# Variants of a nanobody against a bacterial DUF433 protein

The target is a bacterial DUF433 domain-containing protein, and the sequence used may be one domain of it.

Target sequence: MTSALQKAEVLLQEMSIGEKAQLAKWLTDDLSYRLPGVEKTTGVCGGSACIVRTRIPVWLLVEALHSGASEAQLLLSYPSLRAEDLTNAWAYYRANKVEIDGEIVENESIEV

Its site combines helical surface with several loops and the C-terminal tail. The binder is a 125-residue nanobody (VHH), whose three binding loops are CDR1, CDR2 and CDR3.

Starting sequence: QVQLQESGGGLVQAGGSLRLSCTTSGYLSRRNVISWFRQAPGEEREFVGAIILFDGGTDYADSVEGRFTISRDNAKNTFYLQMNSLKTEDTAVYYCARARDYPELYYLPSVYDVWGQGTQVTVSS

The predicted pose of the binder on its target:
Amino acid sequence: MTSALQKAEVLLQEMSIGEKAQLAKWLTDDLSYRLPGVEKTTGVCGGSACIVRTRIPVWLLVEALHSGASEAQLLLSYPSLRAEDLTNAWAYYRANKVEIDGEIVENESIEV
Amino acid sequence: QVQLQESGGGLVQAGGSLRLSCTTSGYLSRRNVISWFRQAPGEEREFVGAIILFDGGTDYADSVEGRFTISRDNAKNTFYLQMNSLKTEDTAVYYCARARDYPELYYLPSVYDVWGQGTQVTVSS
């Protein structure tokens, strides 16, 4: 049990039923942006959203698609991907457009 | 156009150290991967290690892990291969290479579109 969970346990003992209901709603809303098949992991892809099981960031797939790559070409280029992984990536992008567009711009920066 | 040039190769005794440089000219993107390969006479190019530019992550061939380290100059135009505890089997021409779009199979020479001319490393017993 983490320190954050220990603190939350203490707070729950003092909360009213109404406050617990509100907390449950906040948790549900917070978790709803976590789309299936995509996660952010510290130390993986710089913390960027990636397809689970892989080190392939969503921003990379979205940028490739916008540049004219087909889904078939992406599956050939990234053998660990399945067709459902692309569906999950696009769903993540639709829900997190500002995040992913920002990462595309950041990763297109010229370095020398 | 990106160009790569290796330098720092030479003769070194087994157990010694050597640092190779890969100097870039032109523009790199954070989507790129920079890798080192080596080739002994009569053999195929062998993956040595990679640095993934968007997060700075590195990966190495089993044969060199723990002995070789890839790093990048703060000025961002030079990549280094630090080679420690060198063995006679490390003797080869060393190449740096660039993949334009982060390839999943970055250990394959075929995914690289730009190559340097190579620098000879000879490890004597």

Numbering is sequential along each chain, not by an antibody scheme. At the start, CDR1 follows the target from Asn107 to Glu111 and reaches its Trp59 and Glu63. CDR2 meets target Cys45, Gly46, Pro57 and Trp59, while CDR3 covers target Pro57, Leu60 and Tyr78 through Ser80.

All structures and effects described here are predicted, and none is measured. Each trial is compared with the working design, the best variant up to that point.

## Trial 1: Gly26 to Asp, Phe54 to Arg, Asp55 to Leu, Tyr102 to Val

In the binder, Gly26 of CDR1 grazes the target's tail. In CDR2, Phe54 rests on target Cys45, Pro57 and Trp59, and Asp55 hydrogen-bonds to the backbone of target Cys45 and Gly46. Tyr102 of CDR3 contacts target Pro57, Leu60 and Tyr78.

If these changes are built in, the binder is predicted to be a far looser partner, and they are dropped. No reliable pose emerges. Removing two aromatic rings from a hydrophobic surface is a plausible cause, though no change is isolated.

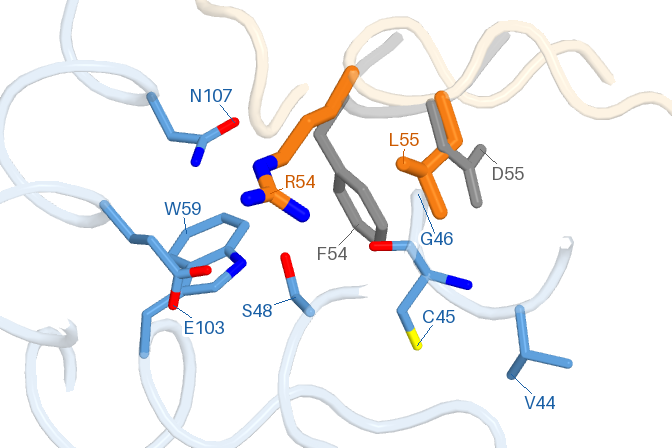
Phe54 to Arg and Asp55 to Leu are overlaid on the earlier pose, with old side chains gray, new ones orange and target residues, including Cys45, Gly46 and Trp59, blue. Here and below, any dashes link polar atoms that lie close in one sampled model; a bond that most other predictions lack is treated as absent in the text.

## Trial 2: Pro103 to Thr

Binder Pro103, in CDR3, has no steady contact with the target. The predicted effect of threonine on binding is favorable, and the change is kept.

Thr103 hydrogen-bonds to the backbone of target Ser77. Its neighbor Glu104 gains a backbone bond to the same residue, Tyr102 now packs against target Tyr78, and binder Arg31 reaches target Glu108. Threonine offers hydrogen-bond donors that proline lacks and probably lets the loop settle closer.

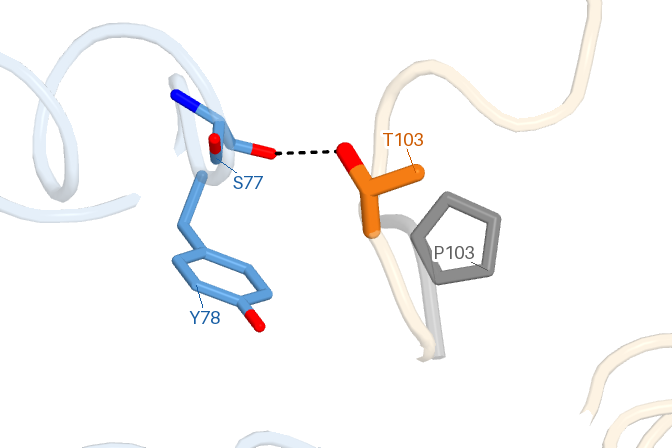
Pro103 to Thr is shown with target Ser77 and Tyr78.

## Trial 3: Asp55 to Tyr

In the working design, Asp55 touches target Cys45 and forms a salt bridge with target Arg55. The prediction flags tyrosine as a possible large loss of affinity, so aspartate stays.

The variant cannot be placed with confidence. Tyrosine gives up the negative charge and may be too bulky beside the target's Cys45 loop.

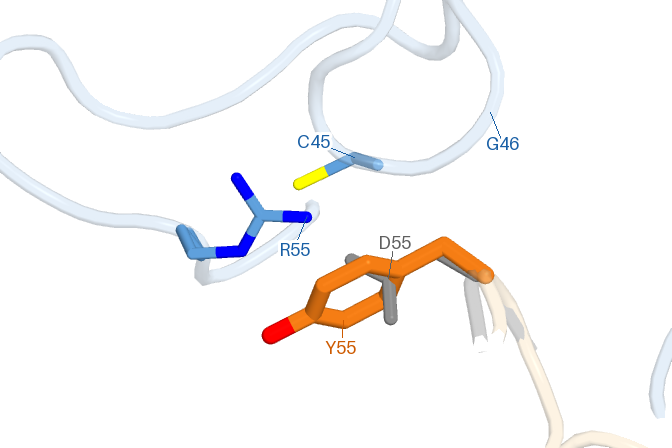
Asp55 to Tyr is overlaid on the earlier pose beside target Cys45, Gly46 and Arg55.

## Trial 4: Glu104 to Trp

Glu104 of CDR3 lies against target Ile56, Tyr78 and Pro79. It hydrogen-bonds to the backbone of target Ser77 and to both backbone and side chain of target Ser80. It seems that tryptophan here is highly unfavorable to predicted binding, and it is not adopted.

No dependable complex results. An indole probably cannot replace the carboxylate as a hydrogen-bond acceptor for target Ser80.

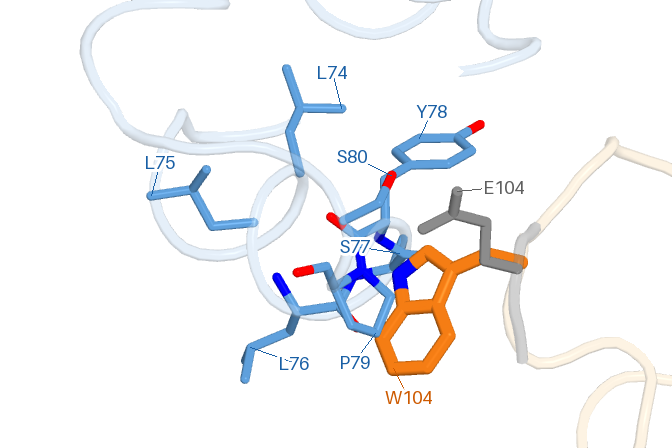
Glu104 to Trp is overlaid on the earlier pose beside target Leu74 through Ser80.

## Trial 5: Leu28 to Phe, Arg31 to Tyr

In CDR1, Leu28 shares a backbone hydrogen bond with target Glu111. Arg31 lies on target Trp59 and forms salt bridges with target Glu63 and Glu108. Judged against the working design, the computed effect on binding is a large reduction, and both changes are discarded.

The pose becomes uncertain. Losing a positive charge beside acidic residues is a likely cause, although Phe28 may contribute.

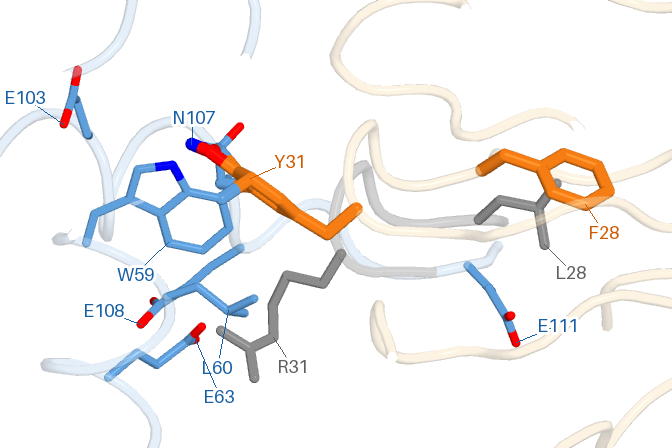
Arg31 to Tyr and Leu28 to Phe are shown with target Trp59, Glu63, Glu108 and Glu111.

## Trial 6: Tyr27 to Phe, Ser29 to Gly, Arg30 to Gly, Leu105 to Gly

In CDR1, Tyr27 rests on target Ile110, Ser29 only brushes the tail, and Arg30 hydrogen-bonds to target Asn107. Leu105 of CDR3 touches target Ser77 and Pro79. With these changes built in, the binder is expected to be a tighter partner, and all four are carried forward.

Phe27 packs against target Ser109 and Ile110. The backbones of Gly30 and Arg31 bond to that of target Asn107, the Gly29 backbone and Asn32 bond to target Ser109, and Asp55 regains its bond to target Cys45. In exchange, Gly105 makes little contact, Arg31 leaves target Glu108, and Thr103 loses its bond to target Ser77. Glycines may let CDR1 follow the tail more closely, but the contributions cannot be separated.

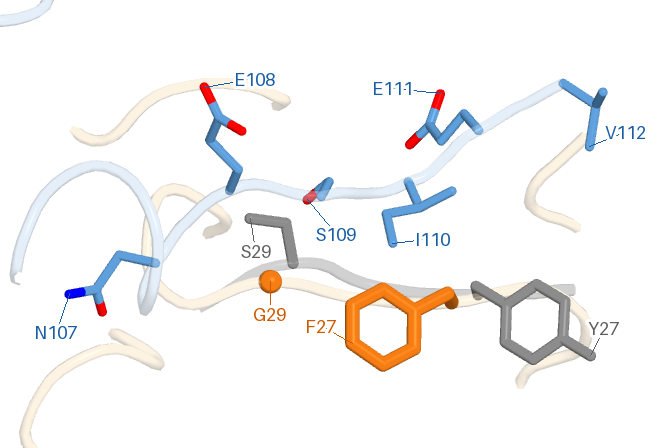
Tyr27 to Phe and Ser29 to Gly are shown with target Asn107 through Val112.

## Trial 7: Gly57 to Val, Tyr102 to Lys

Gly57 of CDR2 scarcely reaches target Arg55. Binder Tyr102 sits on target Leu60 and Tyr78, bonding to the latter through its own backbone. The modelled effect on binding is strongly detrimental, and the working design stands.

No trustworthy pose is found. A charged, flexible lysine probably suits this hydrophobic patch poorly, though Val57 is not tested alone.

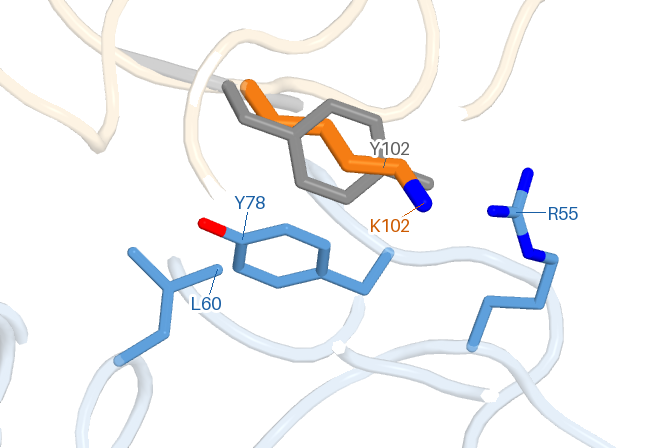
Tyr102 to Lys is overlaid on the earlier pose beside target Arg55, Leu60 and Tyr78.

## Trial 8: Phe27 to Tyr, Gly57 to His

Binder Phe27 lies against target Ser109 and Ile110, while Gly57 has no side chain to offer target Arg55. The prediction flags this pair as a possible affinity gain, and both enter the working design.

Tyr27 makes a backbone hydrogen bond with target Ile110, and His57 packs against target Arg55, although Arg31 loses its backbone bond to target Asn107. A mostly neutral histidine ring can lie against arginine with little repulsion, but either change could account for the gain.

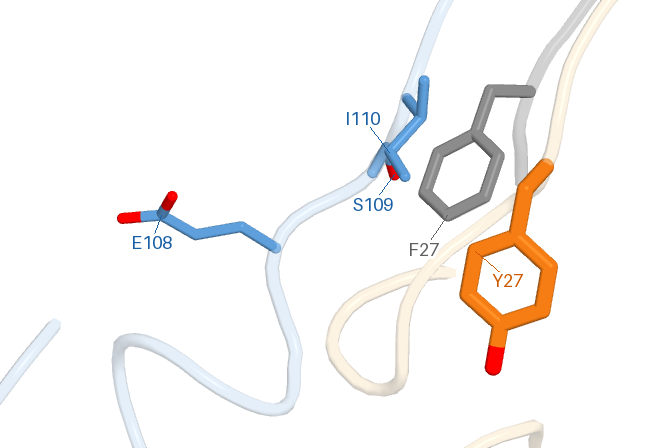
Phe27 to Tyr is shown with target Glu108, Ser109 and Ile110.

## Trial 9: Tyr27 to Phe, Gly29 to Ser, Asn32 to Ser, His57 to Arg

Binder Tyr27 bonds to target Ile110, Gly29 and Asn32 bond to target Ser109, and His57 leans on target Arg55. Placed in the working design, this set seems unfavorable to predicted binding and is set aside.

Those three hydrogen bonds disappear, as does the one from Asp55 to target Cys45. Ser29 now touches target Glu108, and Arg57 brings its positive charge against target Arg55. Both a looser hold on the tail and charge repulsion may contribute.

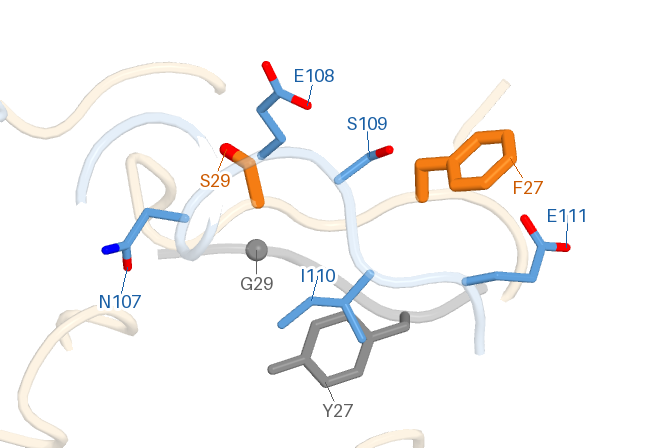
Tyr27 to Phe and Gly29 to Ser are shown with target Asn107 through Glu111, the old binder overlaid on the new pose.

## Trial 10: Tyr102 to Phe, Glu104 to Val

In CDR3, Tyr102 covers target Leu60 and Tyr78, and Glu104 engages target Ser77 through Ser80. Relative to the working design, the predicted effect on binding is a steep reduction, and neither change is kept.

The complex has no well-defined pose. Phenylalanine preserves the ring, whereas valine cannot make side-chain hydrogen bonds to target Ser80. Val104 is thus the likelier cause, though the tyrosine hydroxyl may also matter.

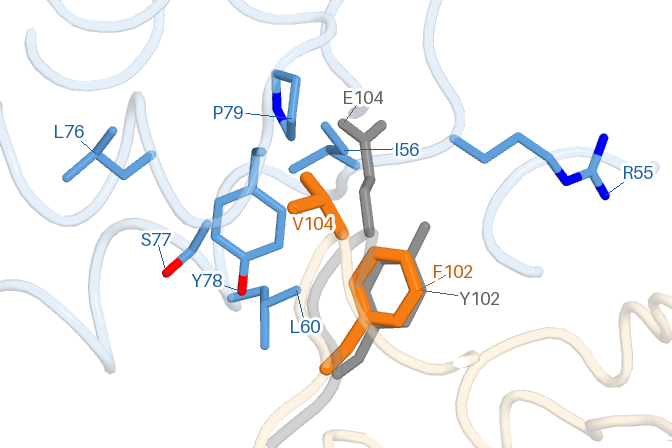
Glu104 to Val and Tyr102 to Phe are overlaid on the earlier pose beside target Ile56, Leu60, Tyr78 and Pro79.

## Trial 11: Asn32 to Ser, Asp101 to Val

Asn32 of CDR1 hydrogen-bonds to target Ser109. Asp101 of CDR3 has no steady contact, though it lies near target Glu63 in the starting design. If both changes are made, the target is predicted to find the binder a tighter partner, and both are retained.

Ser32 only grazes target Ser109, Val101 lightly touches target Leu60 and Tyr78, and Thr103 gains packing against target Tyr78. These modest contacts explain little. Removing a negative charge near a hydrophobic patch and target Glu63 may help.

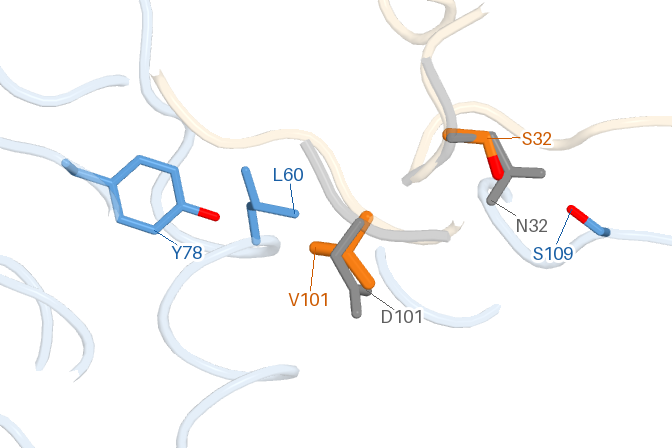
Asn32 to Ser and Asp101 to Val are shown with target Leu60, Tyr78 and Ser109.

## Trial 12: Gly26 to Tyr, Gly30 to His, Asp55 to Val, Thr103 to Tyr

Binder Gly26 skims the tail, and Gly30 bonds to the backbone of target Asn107. Asp55 holds target Cys45 and Arg55, and Thr103 rests on target Ser77 and Tyr78. The computed effect on binding is severely detrimental, and the set is rejected.

No confident placement is obtained. Valine cannot form the salt bridge, and three added rings may crowd the interface.

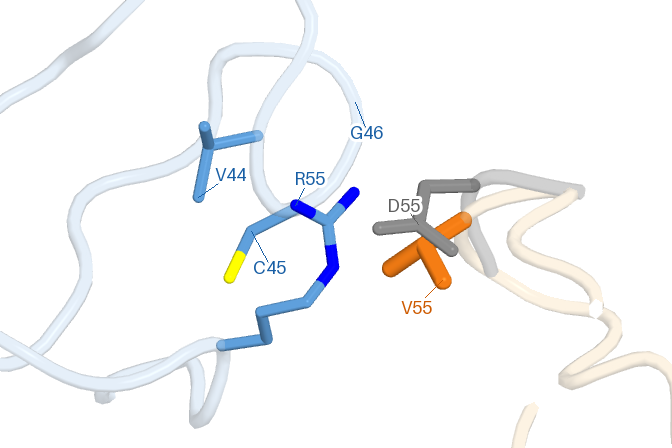
Asp55 to Val is overlaid on the earlier pose beside target Val44, Cys45, Gly46 and Arg55.

## Trial 13: Phe54 to Trp

Phe54 of CDR2 sits among target Cys45, Pro57 and Trp59. The prediction flags tryptophan as a possible large affinity loss, so phenylalanine remains.

Trp54 keeps target Pro57 and Trp59 but trades Cys45 for Leu60. Binder Arg31 also gains contact with target Leu60, while Tyr102 loses it. At the tail, Tyr27 loses its bond to target Ile110, and framework Val2 leaves target Glu111. The larger ring apparently fits differently and disturbs contacts well beyond its own.

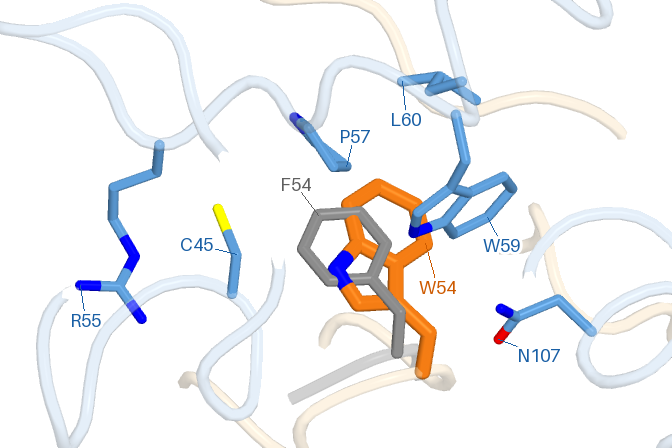
Phe54 to Trp is shown with target Cys45, Pro57, Trp59 and Leu60.

## Trial 14: Gly30 to Asn, Phe54 to Leu

Binder Gly30 pairs with the backbone of target Asn107, and Phe54 spans target Cys45, Pro57 and Trp59. In the working design, these changes seem very unfavorable to modelled binding, and they are dropped.

Asn30 bonds to target Asn107, but the backbone pairing is gone, and Tyr27 and Gly29 lose their bonds to the tail. Leu54 misses target Cys45, and Tyr102 again leaves target Leu60. The resemblance to Trp54 suggests that phenylalanine's shape matters more than hydrophobicity alone, although Asn30 may share responsibility.

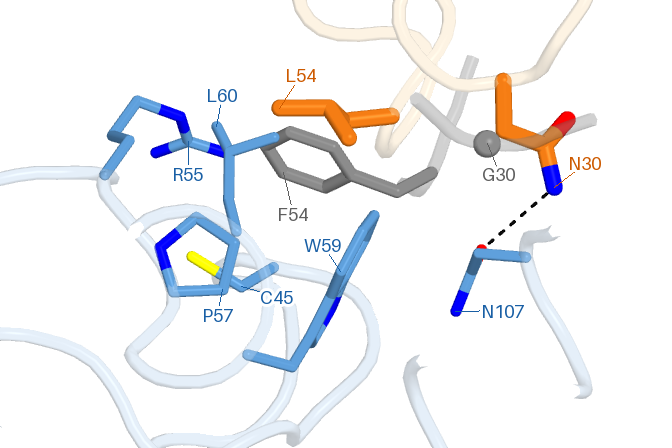
Phe54 to Leu and Gly30 to Asn are shown with target Cys45, Pro57, Trp59 and Asn107.

## Trial 15: Tyr27 to Phe, Gly29 to Ser, His57 to Arg, Gly105 to Phe

Binder Tyr27 and Gly29 bond to target Ile110 and Ser109, respectively. His57 contacts target Arg55, and Gly105 just reaches target Ser77. Judged against the working design, the expected effect on binding is a large reduction, and nothing is carried forward.

No reliable pose remains. Three of these changes also occur in trial 9, where the loss is smaller. Bulk at position 105 may therefore add to the penalty, though the working design also differs between the two trials.

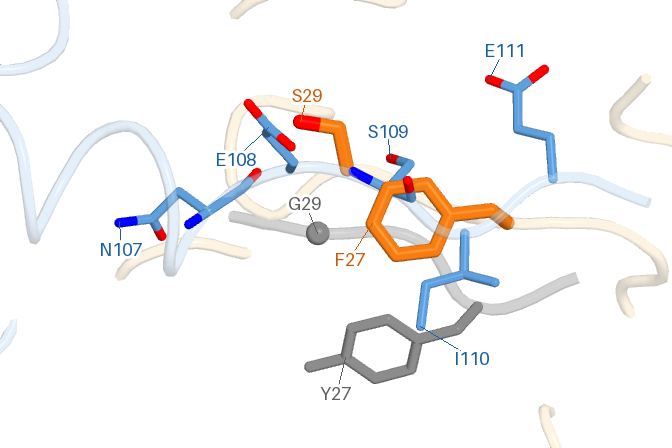
Tyr27 to Phe and Gly29 to Ser are overlaid on the earlier pose beside target Asn107 through Glu111.

## Trial 16: Tyr27 to Trp, Gly29 to Asp, Asp55 to Phe, His57 to Asn

Binder Tyr27 and Gly29 hold the target's tail. Asp55 bonds to target Cys45 and, with His57, engages target Arg55. If these changes are introduced, the binder is predicted to be a much looser partner, and the working design is retained.

The variant cannot be positioned reliably. Phe55 removes the salt-bridging charge, and Asp29 may be repelled by the acidic tail, but neither effect is isolated.

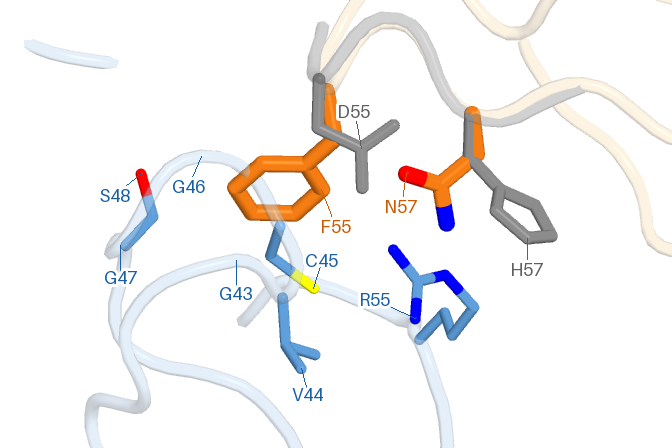
Asp55 to Phe and His57 to Asn are overlaid on the earlier pose beside target Gly43 through Ser48 and Arg55.

## The final design

The best design overall comes from trial 11. It has a confidently modelled interface and is predicted to bind far better than the start. Its net changes are Ser29 to Gly, Arg30 to Gly, Asn32 to Ser, Gly57 to His, Asp101 to Val, Pro103 to Thr and Leu105 to Gly.

Final sequence: QVQLQESGGGLVQAGGSLRLSCTTSGYLGGRSVISWFRQAPGEEREFVGAIILFDGHTDYADSVEGRFTISRDNAKNTFYLQMNSLKTEDTAVYYCARARVYTEGYYLPSVYDVWGQGTQVTVSS

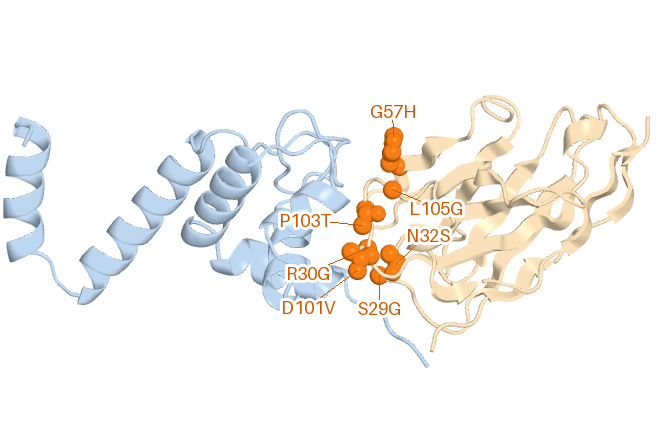
The final complex is shown with the target pale blue, the binder pale orange and side chains that differ from the start as orange spheres.

## What the target wants from a binder

The predictions favor two aromatic anchors: Phe54 against target Cys45, Pro57 and Trp59, and Tyr102 against target Leu60 and Tyr78. Around them, they favor charged side chains with specific partners: Arg31 for target Glu63, Asp55 for target Arg55 and the Cys45 backbone, and Glu104 for target Ser80. Threonine is preferred to proline at binder position 103. Single changes support the preferences at 54, 55, 103 and 104, while the others rest on combined changes.

The target's tail is held largely through the CDR1 backbone, with Tyr27 and glycines at 29 and 30, while binder Val2 and Arg98 meet target Glu111. His57, an uncharged residue at 101 and glycine at 105 each accompany predicted gains.

The predictions argue against resizing Phe54 or replacing Asp55 or Glu104 with aromatic or aliphatic residues. Less certainly, they disfavor losing the Arg31 charge or the Tyr102 ring, adding side chains at binder positions 29 and 30, and placing a positive charge beside target Arg55.